# A minibinder against RNA 2',3'-cyclic phosphodiesterase

The target is the RNA 2',3'-cyclic phosphodiesterase from Betaproteobacteria: MSAPEPAQRTRRVFFALWPGRRLAADLAAIARERGVRGRAIPGENLHLTLAFIGPVTDKRLRELQGIAGSVRAPAFDLLLDRIEHRPRQRMLWACADEIPPALAELVRDLNAGLAAAGFRVEERPFSAHVTLVRDCRCEAAPVLPAALAWQVSAFVLAASRLGAEGARYTVASRWKLAGGSPVTGR

The starting design is a minibinder of 64 residues: SKEEEEALEEAANILIEYARKKGYNFRDTDFLTEDVLEEFVGSGKYSESLKKAFRKIYKKWEII

Modelled complex:
Amino acid sequence: MSAPEPAQRTRRVFFALWPGRRLAADLAAIARERGVRGRAIPGENLHLTLAFIGPVTDKRLRELQGIAGSVRAPAFDLLLDRIEHRPRQRMLWACADEIPPALAELVRDLNAGLAAAGFRVEERPFSAHVTLVRDCRCEAAPVLPAALAWQVSAFVLAASRLGAEGARYTVASRWKLAGGSPVTGR
Amino acid sequence: SKEEEEALEEAANILIEYARKKGYNFRDTDFLTEDVLEEFVGSGKYSESLKKAFRKIYKKWEII
């Protein structure tokens, strides 16, 4: 007889688009407008989730990296053109009304690879949004005077951990989209 | 503390598994209502450290 093996260490991961410093600052400023109350997401934590995976072992994480490395979707521009208050969820979102074909291709390719490797895939339609504020209370969502442009040339696999002072994120891996500018750091 | 962070990670993973079994969308944590929180905290299944962790996640933290 043998003792059971200890549980394997896992990391909680998801695929995402991560805004650059200028866009993150513009988004964070919306969360600070008069009449918006709640917990503003720090600029360095702002992101658009492509596919949430959840806790994975190192072996499964390598499978995710292989899936992402096979993506051939092109770079694209995304316009965040609306702020949406979601009173039931108590959230404030920055949203894109139109999903660029390249973004749809990226999400489709990631989901196909995830399904083929036995990961759960979100069945609900993809929603392109960045959460700006949680526990949000406002009478009306702020109006954007102009759409915020997001030149997307890469996507990441991010890991999250909860700490005593809130969520912490790290970028585990980064992939350049076809025809995009070179990404800094990996 | 280290024990607090471990409890938070364990609680987050429990909530993710719960949402998956129920077919909820957990990207924006809208499944974690006050009624769901009371189910976890009041169940008698979890240690006091885990109960504290569930309450913290409900109030302040995102799972993703």

The site is made of strands and loops, where arginines such as target Arg12, Arg39, Arg134 and Arg161 lie alongside the nonpolar Phe52, Pro55 and Leu162. The binder meets this surface with helix 1, the loop that follows it, helix 3 and its C-terminal tail.

All structures and binding outcomes here come from computation, not measurement. Each mutant is compared with the template, meaning the best design so far. Substitutions are always in the binder, and target residues are labelled as such.

## Helices 1 and 3 and the binder's ends

The first mutant is Glu9Tyr. In helix 1, Glu9 forms a salt bridge with target Arg12, rests against target Arg161 and hydrogen-bonds to the backbone of target Leu162. The substitution is predicted to be strongly deleterious, and the starting design remains the template. The mutant cannot be placed reliably on the target, so its contacts are unknown. A bulky aromatic ring may fit poorly among these polar partners.

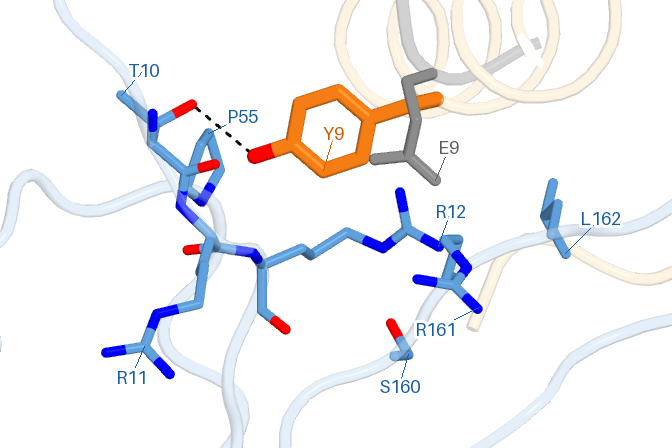
Glu9Tyr near target Arg12, Arg161 and Leu162, with the old side chain in gray, the new one in orange and target residues in blue. The close-ups each come from a single predicted structure, whose polar contacts are dashed; a bond that most other predictions lack is treated as absent in the text.

Ile57Glu puts a charge in helix 3, where the isoleucine lies against target Leu162. This is expected to reduce affinity greatly, and it is not kept. No dependable model of the complex emerges. A plausible reason is that a carboxylate beside a leucine gives up water without gaining a polar partner.

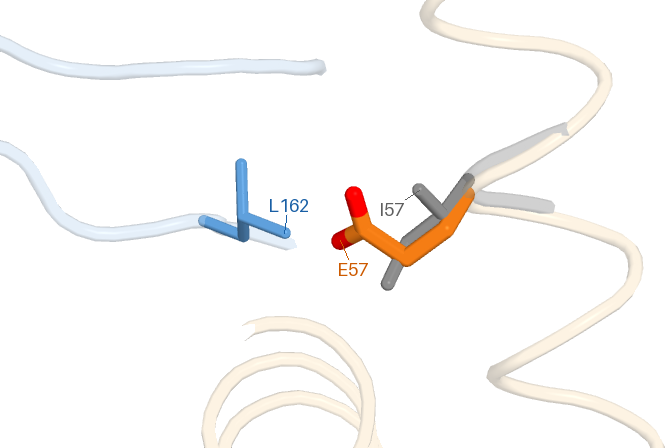
Ile57Glu beside target Leu162, with the mutant laid onto the template's pose.

In the tail, Glu62 pairs with target Arg39 and touches target Arg134. Glu62Asp, which shortens the side chain but keeps its charge, is predicted to be neutral, so the template stands. Asp62 forms salt bridges with both arginines, while binder Ile16 loses contact with target Pro55. The exact reach of this side chain seems to matter little.

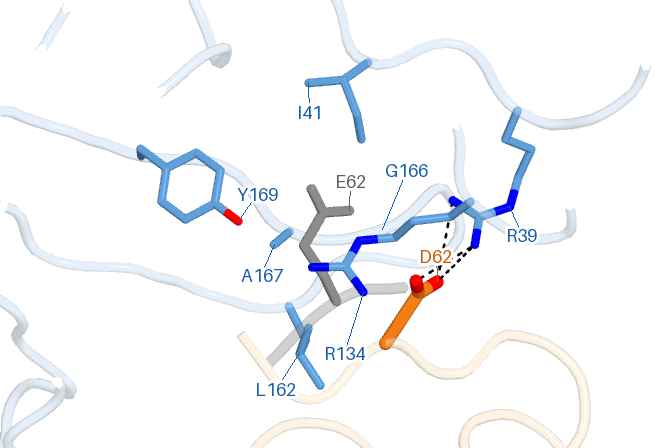
Glu62Asp among target residues that include Arg39, Arg134 and Ala167.

Lys2Glu reverses a charge at the start of helix 1, where the lysine has no lasting contact with the target. The prediction is that this is harmless but brings no gain, and Lys2 stays. Glu2 finds no steady partner either, which probably explains the indifference. Here too, binder Ile16 parts from target Pro55 at no evident cost.

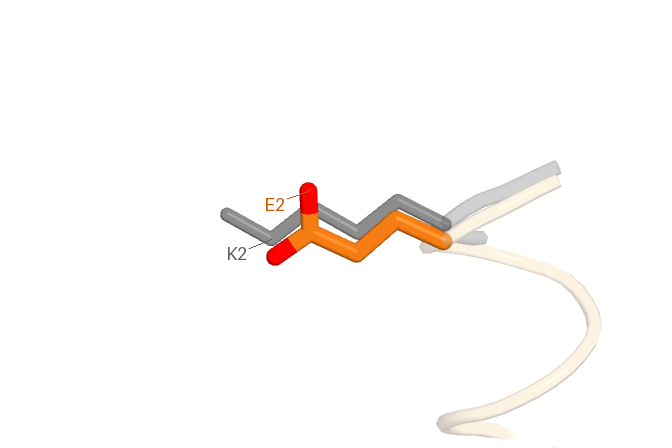
Lys2Glu, with no target residue close enough to be drawn.

## Helix 1 and the loop that follows it

Phe26Pro replaces a loop residue that leans on target Phe52. It is predicted to be beneficial, and this mutant becomes the template. Pro26 still meets target Phe52, binder Thr29 gains a hydrogen bond to the backbone of target Gln89, and binder Ile16 loses its contact with target Pro55. Because proline restricts backbone rotation, it may hold the loop in a useful shape while still offering a nonpolar surface.

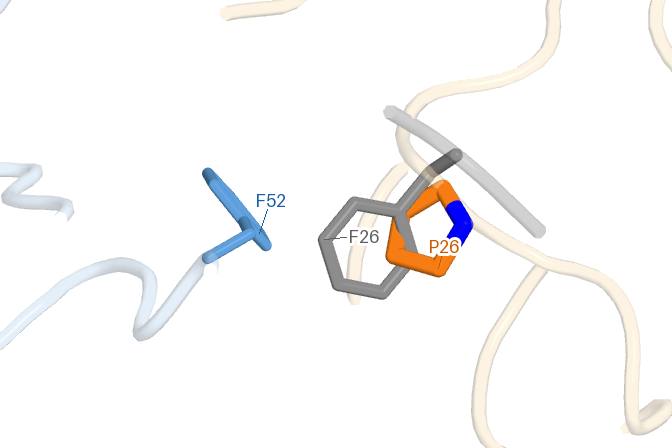
Phe26Pro next to target Phe52.

Glu9Asn exchanges the glutamate that contacts target Arg12, Arg161 and Leu162 for a shorter, uncharged amide. The substitution is expected to enhance affinity greatly, and it joins Pro26 in the template. In place of the salt bridge, Asn9 hydrogen-bonds to target Arg12 through both backbone and side chain. It also nestles against target Arg161 and Leu162 and keeps the bond to that leucine's backbone. A close polar fit appears to be worth more here than a pairing of charges.

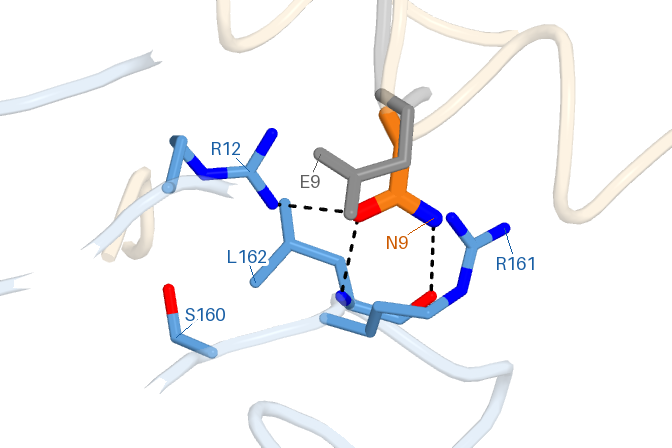
Glu9Asn with target Arg12, Ser160, Arg161 and Leu162.

One helical turn away, Glu5 now touches target Gly163 and forms a salt bridge with target Arg168. Glu5Trp is predicted to be very harmful and is set aside. Trp5 hydrogen-bonds to the backbone of target Leu162, but the binder shifts. Contacts disappear between binder Asn9 and target Arg161, binder Asp30 and target Gln89, and binder Trp61 and target Arg90. Both the lost charge and the room needed for the indole ring could contribute.

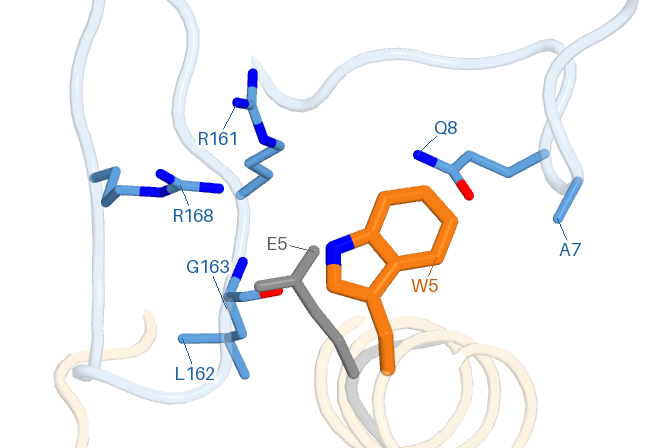
Glu5Trp with nearby target residues, including Leu162, Gly163 and Arg168.

Leu8Ala trims a helix 1 side chain that sits against target Leu162. Affinity is expected to fall sharply, so Leu8 is retained. Ala8 makes no steady contact, and the binder again moves. Salt bridges from binder Glu5 to target Arg168 and from binder Asp28 to target Arg124 are lost, as is the backbone hydrogen bond from binder Ile64 to target Tyr169. The leucine probably helps seat the whole binder.

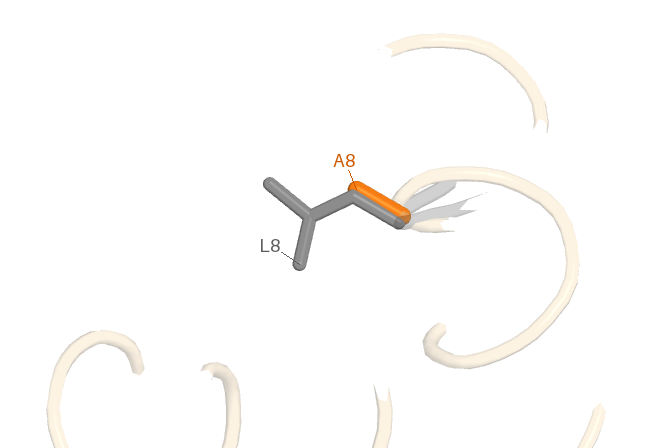
Leu8Ala, with the old binder laid onto the new pose and no target residue close enough to be drawn.

## The tail and helices around target Leu162

In the current template, Glu62 forms a salt bridge with target Arg39, hydrogen-bonds to the backbone of target Ala167, and also touches target Arg134, Leu162 and Gly166. The charge reversal Glu62Lys is predicted to be severely deleterious, leaving the template unchanged. The mutant has no trustworthy bound arrangement. Repulsion between the lysine and the neighboring target arginines is the likely cause.

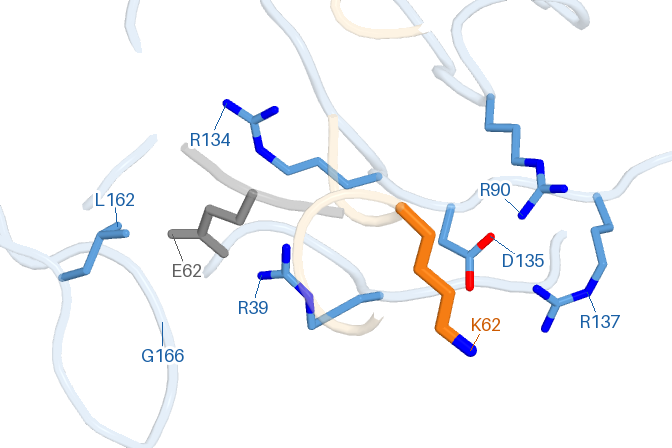
Glu62Lys laid onto the template's pose, near target Arg39, Arg90 and Arg134.

Ile57Leu swaps the helix 3 residue touching target Leu162 for its isomer. A large reduction in affinity is expected, and Ile57 stays. The binder's position on the target becomes uncertain, so contacts cannot explain the result. Since both glutamate and leucine fare badly, this position may depend on isoleucine's particular branched shape, either at the interface or within the binder's own fold.

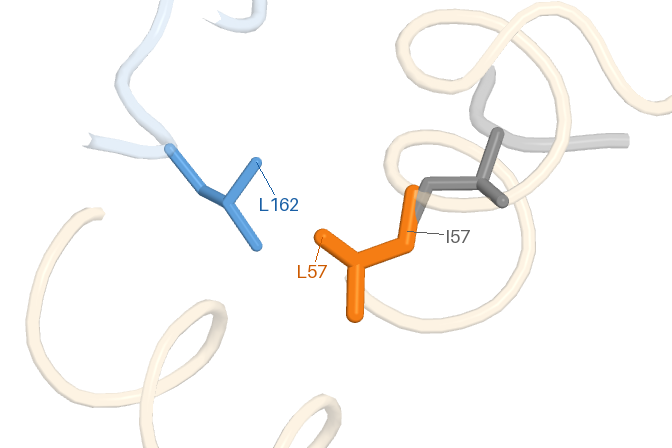
Ile57Leu beside target Leu162.

Glu6, in helix 1, only grazes target Arg161. Glu6Arg is predicted to be harmful and is not carried forward. Arg6 has no persistent contact with the target. Charges act at a distance, so turning an acid into a base near target Arg161 may be costly even when little direct contact is lost.

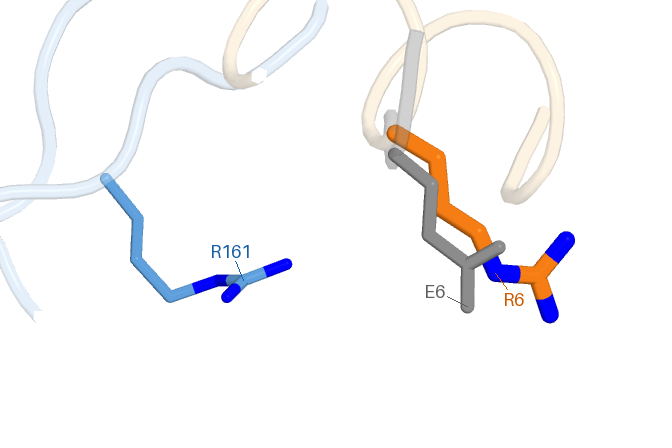
Glu6Arg near target Arg161.

Asn9Gln adds a methylene group to the residue that hydrogen-bonds to target Arg12 and the backbone of target Leu162 while touching target Arg161. This mutant is expected to have much lower affinity, and the template keeps Asn9. No reliable complex is predicted. The amide group is the same, which suggests that side-chain length is critical to placing it.

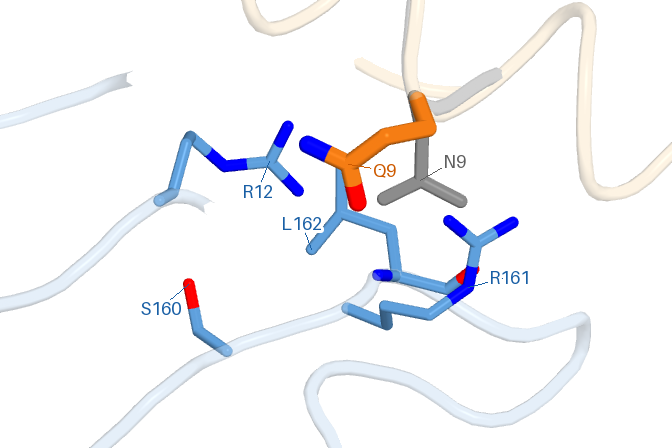
Asn9Gln laid onto the template's pose, with target Arg12, Ser160, Arg161 and Leu162.

Glu62Thr removes the acid that pairs with target Arg39 and bonds to the backbone of target Ala167. The predicted effect is neutral, and Glu62 remains. Thr62 touches only target Arg134, and binder Leu8 loses its contact with target Leu162. The salt bridge thus looks dispensable. Taken with the aspartate and lysine mutants, this suggests that position 62 mainly needs to avoid positive charge.

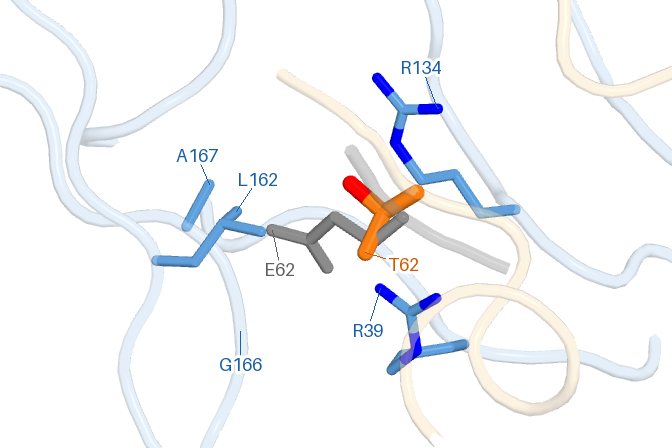
Glu62Thr with target Arg39, Arg134, Leu162, Gly166 and Ala167.

## The end of helix 3 and the C terminus

Lys60Leu alters a helix 3 residue whose contact with the target is a hydrogen bond from its backbone to target Arg39. The substitution is predicted to be helpful and enters the template alongside Asn9 and Pro26. Leu60 preserves that bond and settles against target Glu165 and Gly166. Hydrogen bonds also appear from binder Thr29 to target Arg134 and from binder Trp61 to the backbone of target Gln89, while binder Glu62 leaves target Leu162. The gain may reflect added packing, the removal of a positive charge near arginines, or both.

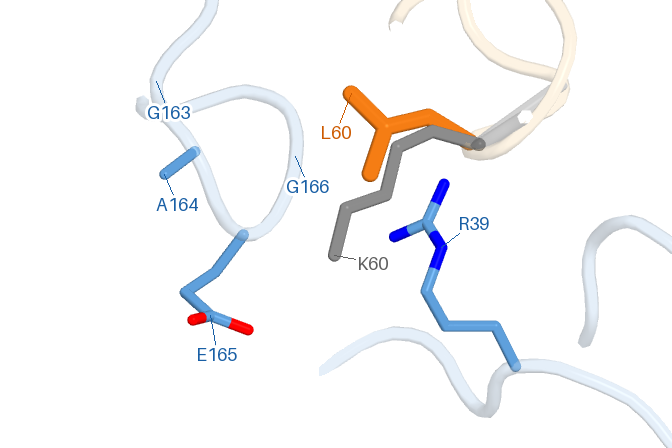
Lys60Leu beside target Arg39 and the target residues from Gly163 to Gly166.

The terminal Ile64 lies against target Phe52, and its backbone hydrogen-bonds to target Tyr169. Ile64Phe is expected to leave affinity about the same, so it is not adopted. Phe64 keeps both interactions and reaches target Arg12, while binder Leu60 gains a packing contact with target Arg39. Either hydrophobic residue seems adequate, and extra contacts do not necessarily make a better design.

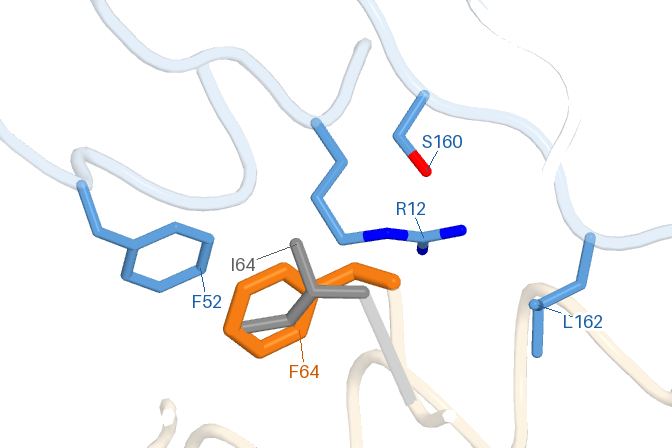
Ile64Phe with target Arg12, Phe52, Ser160 and Leu162.

## Helix 1 opposite target Arg12

Asn13 hydrogen-bonds to target Arg12 and rests on target Pro55. Replacing it, in Asn13Ile, is predicted to be deleterious, and the asparagine is kept. Ile13 maintains the proline contact, but its side chain cannot form the hydrogen bond. That missing bond is the simplest explanation.

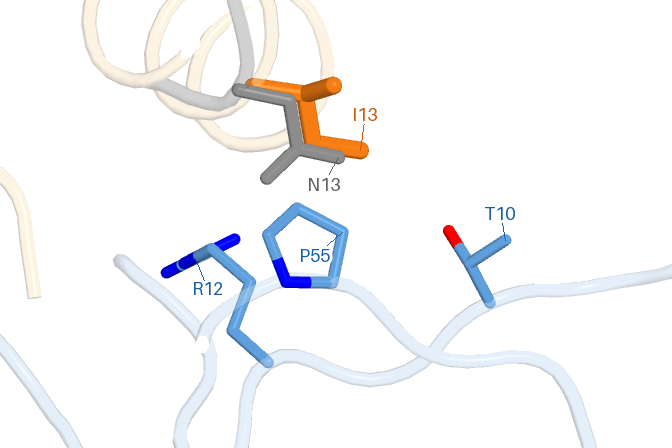
Asn13Ile near target Thr10, Arg12 and Pro55.

Asn9Ile puts a nonpolar, branched side chain where the amide bonds to target Arg12 and the backbone of target Leu162 and touches target Arg161. It is predicted to be highly harmful, and the template is unchanged. Ile9 only brushes target Arg12. Binder Asn13 loses its hold on target Arg12 and Pro55, and binder Glu5 loses its salt bridge to target Arg168. New contacts from binder Arg20 to target Arg120 and from binder Leu60 to target Arg39 do not compensate. The hydrogen bonds of Asn9 probably help align its neighbors along the helix.

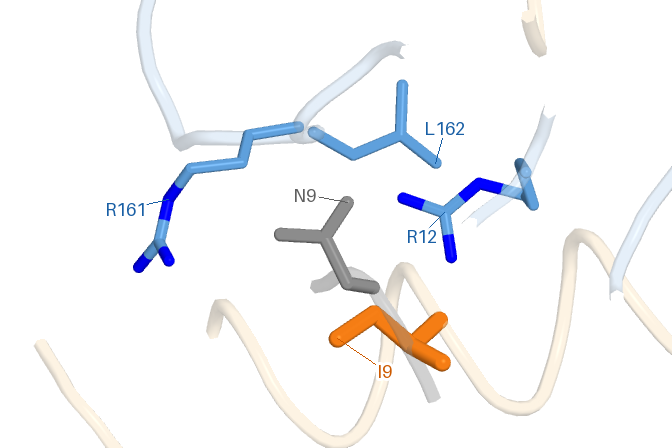
Asn9Ile with target Arg12, Arg161 and Leu162.

## The whole interface

The best design overall carries Glu9Asn, Phe26Pro and Lys60Leu. It is expected to bind far better than the starting design, and its interface is modelled with confidence.

Its sequence is: SKEEEEALNEAANILIEYARKKGYNPRDTDFLTEDVLEEFVGSGKYSESLKKAFRKIYKLWEII

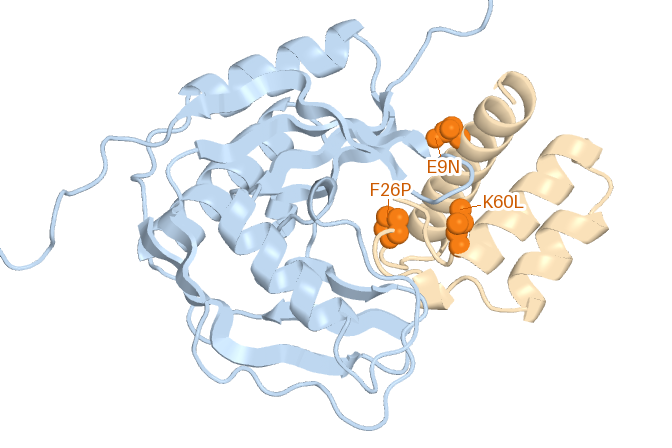
The final complex, with the target in pale blue, the binder in pale orange and the side chains that differ from the start as orange spheres.

Along helix 1, the predictions favor short polar side chains facing target Arg12. Asparagine at position 9 does far better than glutamate, glutamine or isoleucine, and tyrosine falls well below glutamate. Asparagine is also preferred to isoleucine at position 13. Glutamates at positions 5 and 6 suit the patch formed by target Arg161 and Arg168.

For nonpolar contacts, the predictions favor leucine at position 8 and isoleucine at 57 near target Leu162 and Gly163, leucine at 60 against target Glu165 and Gly166, and proline at 26 against target Phe52. There is more freedom at position 62, which accepts glutamate, aspartate or threonine, at 64, which takes isoleucine or phenylalanine, and at 2, which tolerates either charge.

The predictions disfavor positive charge at positions 6 and 62, a bulky ring at 5, a truncated side chain at 8, and an acid at 57. At positions 9 and 57, even a conservative change in length or branching is predicted to be costly.